# Side-chain changes in a nanobody directed at a SAP domain-containing protein

The target was a SAP domain-containing protein from Chloroflexota.

Target sequence: MDFEEFLQHFRSDDLSYALKSLELPTTGNKPDRVSRLVDLEKNGTEVKQILRAFRVDDVKRAAKSVGLI

Starting nanobody, numbered sequentially rather than by an antibody scheme: QVQLQESGGGLVQAGGSLRLSCAASGSIFTIFMMGWYRQAPGKEREQVAGIFVSGLINYADSVKGRFTISRDNDTVYLQMNSLKPEDTAVYYCAAHVFSRNRPLRLLLYWGQGTQVTVSS

All structures, and all judgments of whether a change strengthened, weakened or maintained binding, came from computation rather than measurement.

## F29S

The F29S mutant, in CDR1, underperformed the starting design in silico and was set aside. The phenylalanine had made no stable contact with the target, and the serine only grazed target K48. These contacts did not explain the decline.

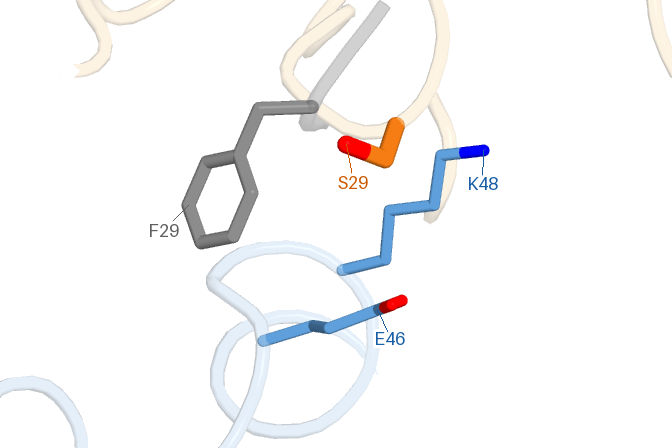
F29S near target E46 and K48, with the old binder overlaid on the new pose; in the close-ups, the old side chain is gray, the new one orange and the target's residues blue. These views use one predicted model apiece and draw its polar contacts as dashes; a bond that most other predictions lack is treated as absent in the text.

## S54V

With S54V, in CDR2, predicted affinity increased, and the mutant became the current lead. Serine had scarcely reached target L51, R52 and V59, whereas valine packed against all three. Its branched, nonpolar side chain probably suited the two aliphatic residues and the hydrocarbon stem of the arginine better than a small hydroxyl group did. Binder F32 also gained contact with target V59, while binder V53 and P103 withdrew from target K48 and D2, respectively.

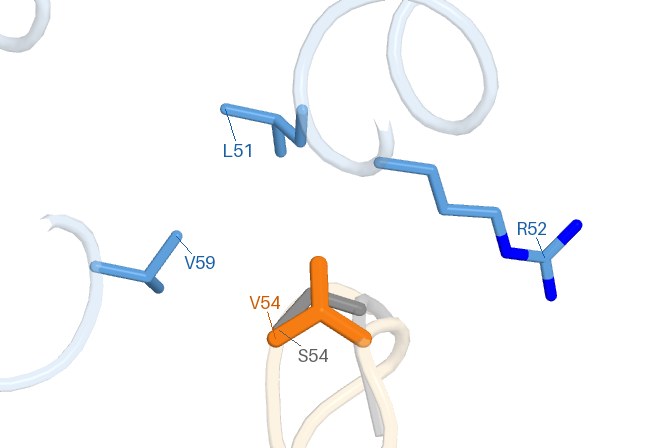
S54V beside target L51, R52 and V59.

## F98L

Changing F98 in CDR3 to leucine left predicted affinity about level, so the current lead was retained. The ring had rested against target F3 and V47, and leucine kept only the V47 contact. Several contacts were also exchanged elsewhere, notably around target V59. The position appeared to accept an aliphatic hydrophobe in place of an aromatic one.

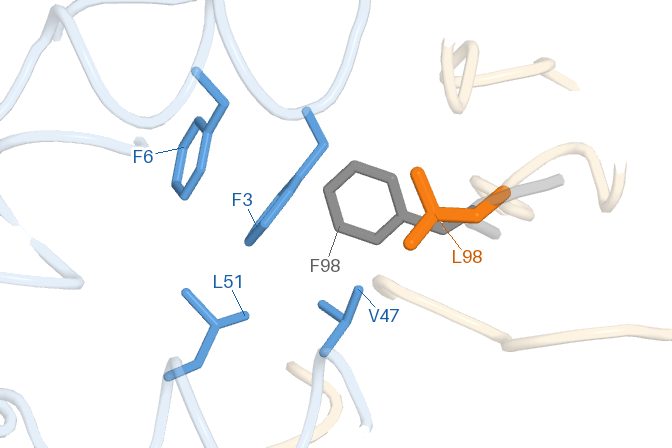
F98L among target F3, F6, V47 and L51.

## F52V

The CDR2 change F52V was computed to be roughly neutral and was not carried forward. Phenylalanine had covered target A63, L68 and I69, while the shorter valine merely brushed target V59. New packing by binder P103 on target D2 and binder L106 on target L68 may have compensated, although binder F32 lost target V59. Despite its broad contact, the ring seemed dispensable in this background.

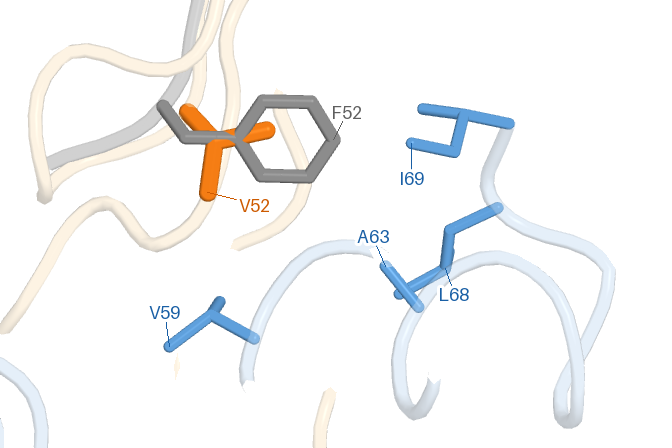
F52V with target V59, A63, L68 and I69.

## N58R

The modelled interface deteriorated with N58R, in CDR2, and asparagine was kept. Both residues lay against target I69. In the mutant, binder L104 gained packing on target F3, but framework residue Q47 lost its hydrogen bond to the backbone of target L68. One possible cause of the decline was the placement of a long, positively charged side chain near target K60, which carries the same charge.

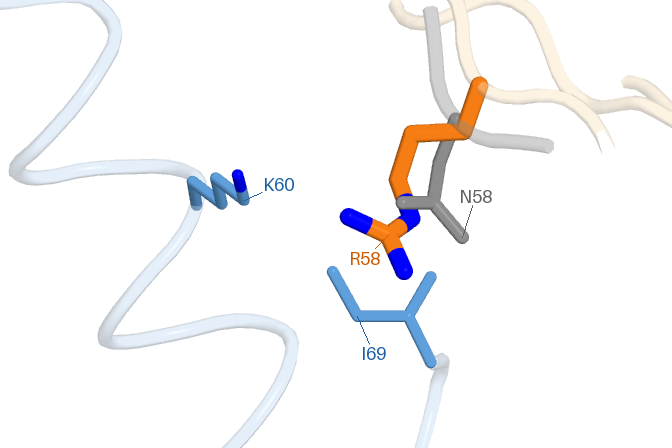
N58R next to target K60 and I69.

## R105Y

The R105Y mutant, in CDR3, performed much like the current lead in silico and did not replace it. Arginine had only skimmed target M1 and D2. Tyrosine settled against D2, and contacts appeared between binder T30 and target K48 and between binder F98 and target F6. Neither the positive charge nor the added packing seemed decisive at the target's N-terminus.

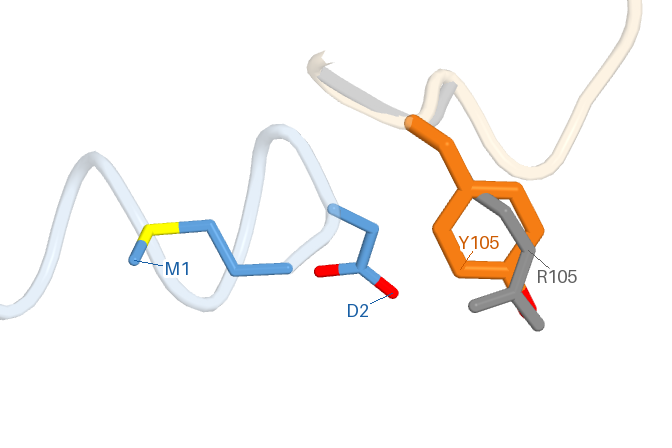
R105Y alongside target M1 and D2.

## F98Y

F98Y was computed to be strongly unfavorable and was discarded. Tyrosine met target F3 and V47 just as phenylalanine had, and the shifts elsewhere had all been seen in neutral mutants. The added hydroxyl was therefore the likely cause. A polar group placed among nonpolar residues gives up its bonds to water and may find nothing to replace them, which would also explain why leucine had been tolerated.

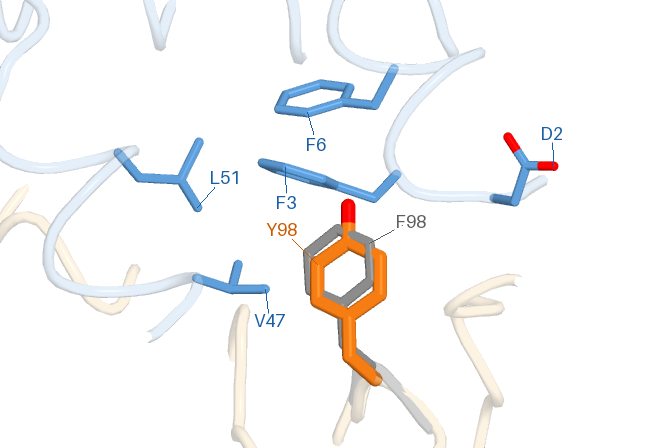
F98Y among target D2, F3, F6, V47 and L51.

## R102L

Predicted affinity decreased when R102 in CDR3 became leucine, and the current lead stood. Arginine had formed a salt bridge with target E41, donated a hydrogen bond to its backbone and lain against target K42. Leucine, which is shorter, uncharged and has no side-chain donor, made no lasting contact. The loss of these polar interactions probably outweighed new packing by binder V53 on target K48 and binder L104 on target F3.

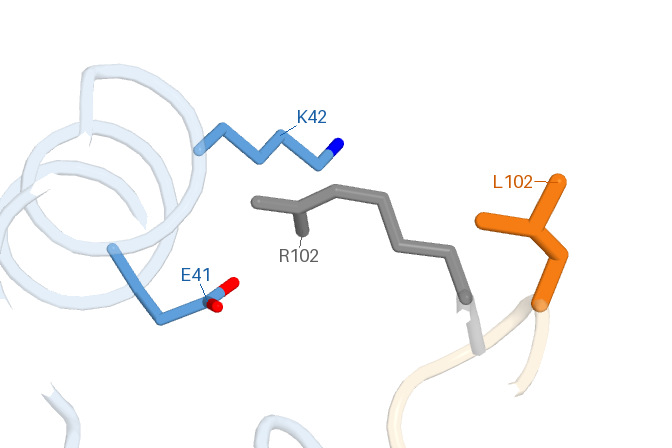
R102L with target E41 and K42.

## T30Y

The CDR1 mutant T30Y underperformed by a wide margin in silico and was dropped. Threonine had packed against target V47, and tyrosine retained that contact while extending to target K48. The contacts alone gave no reason for so large a penalty, though the bulky ring may have been hard to accommodate against this helix.

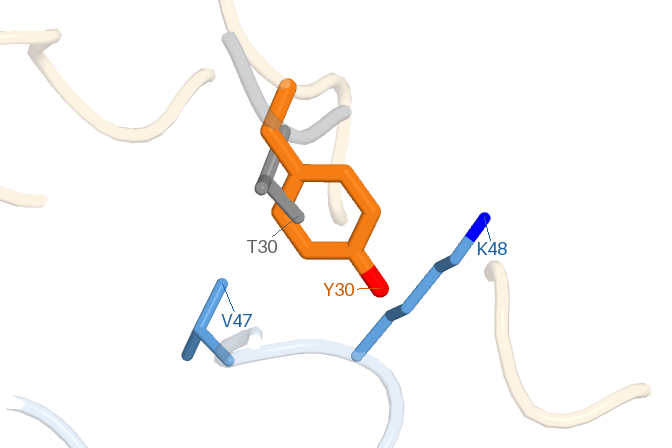
T30Y beside target V47 and K48.

## L56A

The modelled interface improved with L56A, in CDR2, which joined S54V in the current lead. Leucine had leaned on target V56 and K60, whereas alanine only just reached target V56. Other binder residues, however, gained contacts: F32 with target A63, M33 with target I69, and V54 with target V56. Removing bulk at this position plausibly allowed the surrounding hydrophobic side chains to sit closer to the target.

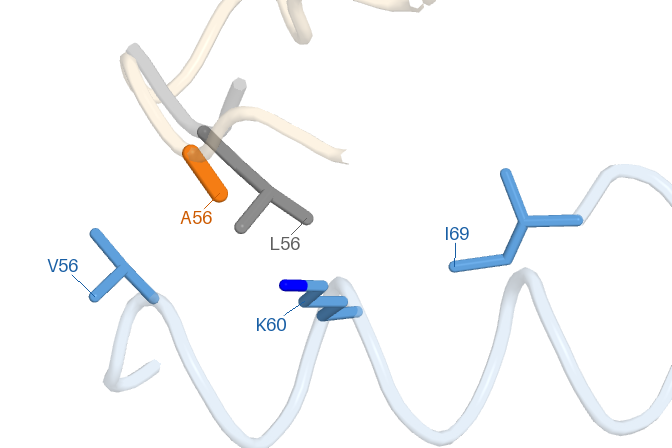
L56A near target V56, K60 and I69.

## F29S

On the lead carrying S54V and L56A, F29S left predicted affinity essentially unchanged and was not adopted. As before, phenylalanine had no persistent partner and serine made only glancing contact with target K48. The earlier penalty did not recur, and the contacts offered no explanation for the difference.

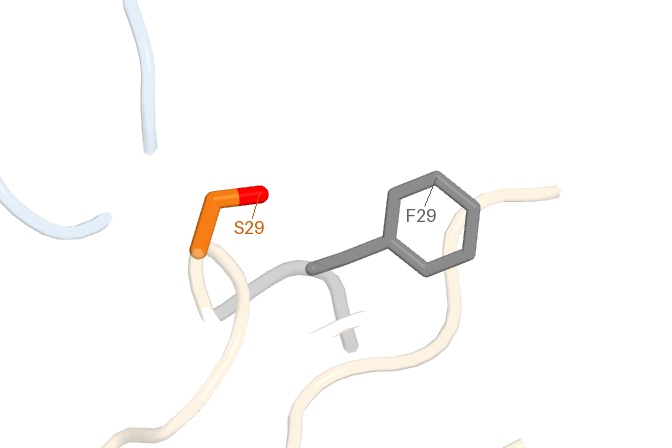
F29S, with no target residue close enough to be drawn.

## V54I

V54I was computed to be neither favorable nor unfavorable, so valine remained. Isoleucine engaged the same target residues, L51, R52, V56 and V59. Additional packing by binder M33, F52 and A56 brought no clear benefit. The patch apparently had room for one more carbon, but valine already supplied the useful hydrophobic surface.

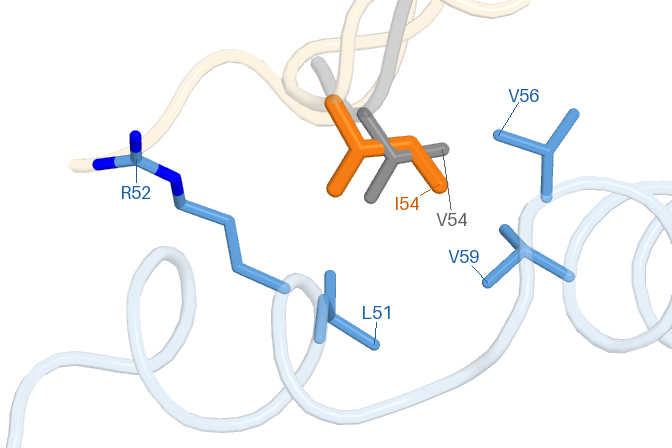
V54I among target L51, R52, V56 and V59.

## L106G

Predicted affinity decreased sharply with L106G, in CDR3, and the change was rejected. Leucine had made a backbone-to-backbone hydrogen bond with target M1 while its side chain rested on target L68, and glycine kept neither interaction. Binder F32 also lost target F6 and L51, and binder T30 lost target V47, although binder F52 and F98 gained contacts. Glycine removes the side chain and frees the backbone, so it may have loosened the loop and altered how the whole binder was seated.

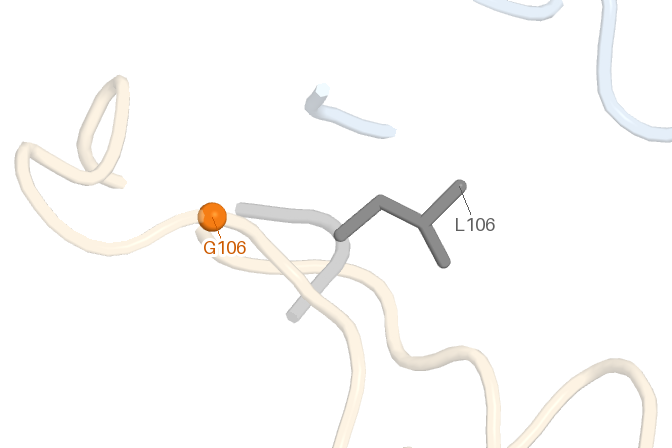
L106G, with the old binder overlaid on the new pose and no target residue near enough to be drawn.

## F98Q

The F98Q mutant greatly underperformed the current lead in silico and was not kept. Phenylalanine had packed against target F3 and V47, but the glutamine mutant could not be placed reliably on the target, leaving its contacts unknown. Taken with the leucine and tyrosine mutants, the result suggested that this site needed a wholly nonpolar side chain.

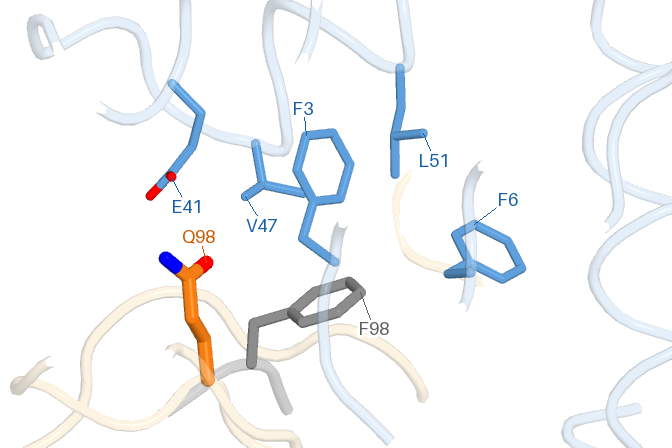
F98Q with target F3, F6, E41, V47 and L51.

## L106W

With L106W the modelled interface deteriorated severely, and leucine stayed in place. Tryptophan preserved the backbone hydrogen bond to target M1 and the contact with target L68, and added packing on target M1 and V66. Binder M33 shifted from target I69 to L68. These contacts did not account for the decline, but the poor results with both glycine and tryptophan suggested a preference for intermediate size.

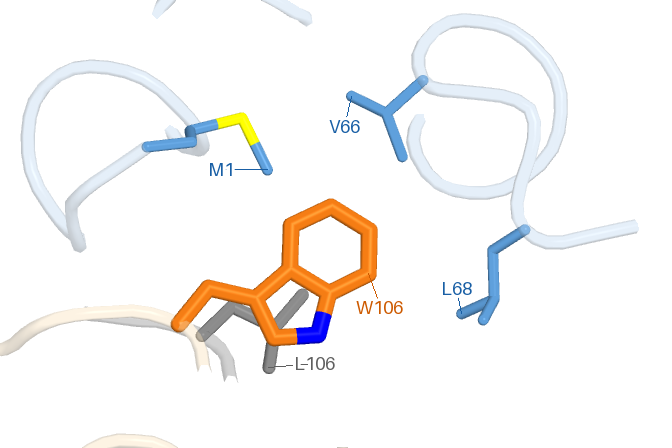
L106W beside target M1, V66 and L68.

## M33L

The CDR1 mutant M33L outperformed the current lead in silico and took its place, retaining S54V and L56A. Methionine had contacted target I69, whereas leucine lay against the adjacent L68; binder T30 meanwhile lost its contact with target V47. The branched, less flexible leucine may have fitted more readily into the hydrophobic cluster around target L68, which also included binder F32 and L106.

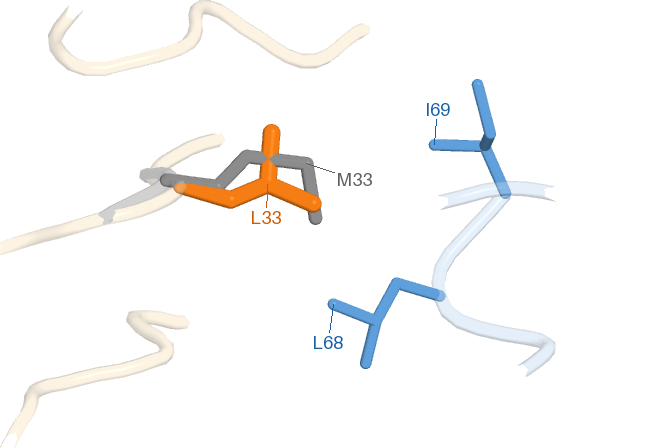
M33L next to target L68 and I69.

## F29S

Introduced into the lead that now contained M33L, F29S was computed to be about neutral and was again left out. Neither phenylalanine nor serine held a contact with the target, consistent with a position outside the main binding surface.

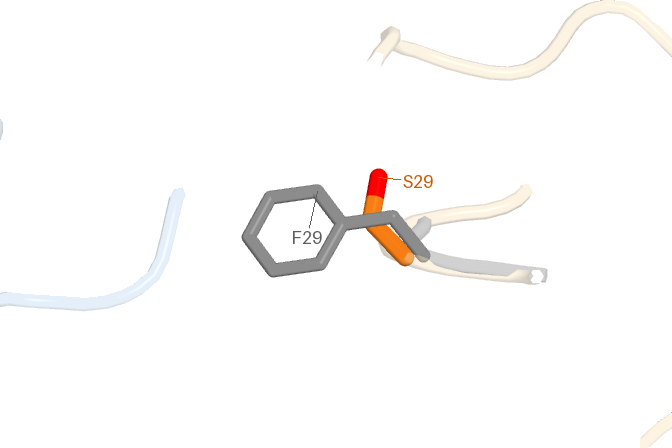
F29S, with no target residue within drawing distance.

## N58V

Predicted affinity held roughly steady with N58V, and the current lead was unchanged. Asparagine had touched target K60 and I69, while valine kept only I69. Binder Q47 lost both its hydrogen bond to target L68 and its packing on I69, and binder I57 lost a backbone hydrogen bond to target K60. Because the Q47 bond disappeared here without evident cost, the earlier N58R penalty more likely arose from the charge or length of arginine.

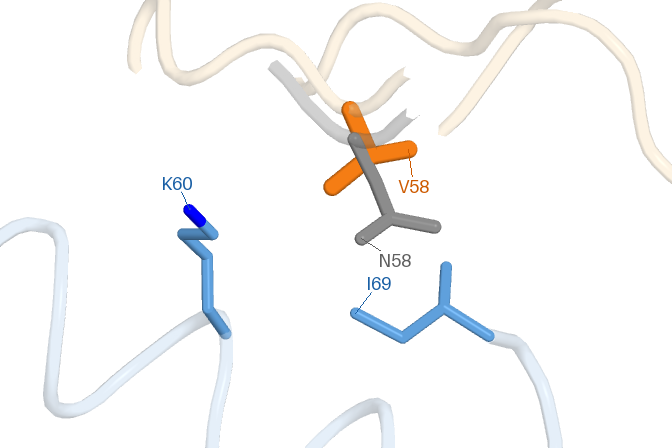
N58V alongside target K60 and I69.

## S54V, L56A and M33L together

The best design overall carried S54V, L56A and M33L. It far outperformed the starting nanobody in silico, and its interface was predicted with confidence.

Final sequence: QVQLQESGGGLVQAGGSLRLSCAASGSIFTIFLMGWYRQAPGKEREQVAGIFVVGAINYADSVKGRFTISRDNDTVYLQMNSLKPEDTAVYYCAAHVFSRNRPLRLLLYWGQGTQVTVSS

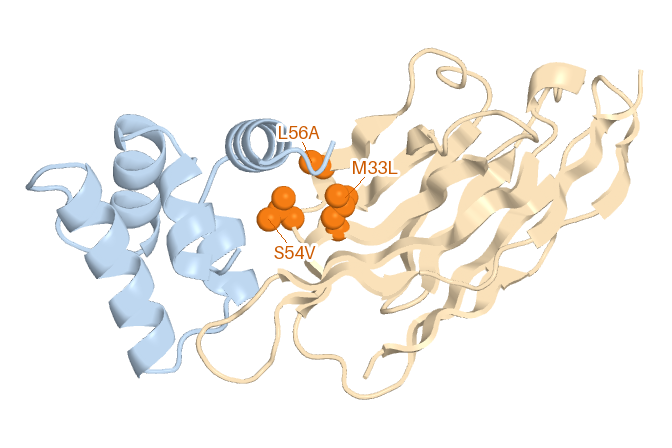
The whole final complex, with the target pale blue, the binder pale orange and the side chains that differ from the start shown as orange spheres.

Against this target, the predictions favored a closely fitted hydrophobic surface supported by polar anchors. Binder F32 spanned target F6, L51, V59, A63 and L68, although it was never varied. Around it, the preferred binder residues were valine or isoleucine at position 54, facing target L51, R52, V56 and V59; leucine at 33 and 106, facing target L68; and phenylalanine or leucine at 98, near target F3 and V47. At binder position 56, the small alanine was favored over leucine. CDR3 supplied polar anchors through R102, which paired with target E41, and through the backbones of L104 and L106, which hydrogen-bonded to target F3 and M1. Binder positions 52 and 105 tolerated the changes tried, and 58 accepted asparagine or valine.

The predictions disfavored a polar group at binder position 98, tyrosine at 30, either extreme of size at 106, arginine at 58 and the replacement of arginine by leucine at 102. Larger side chains that simply touched more of the target brought no predicted gain, and the favorable changes all introduced small or medium aliphatic residues.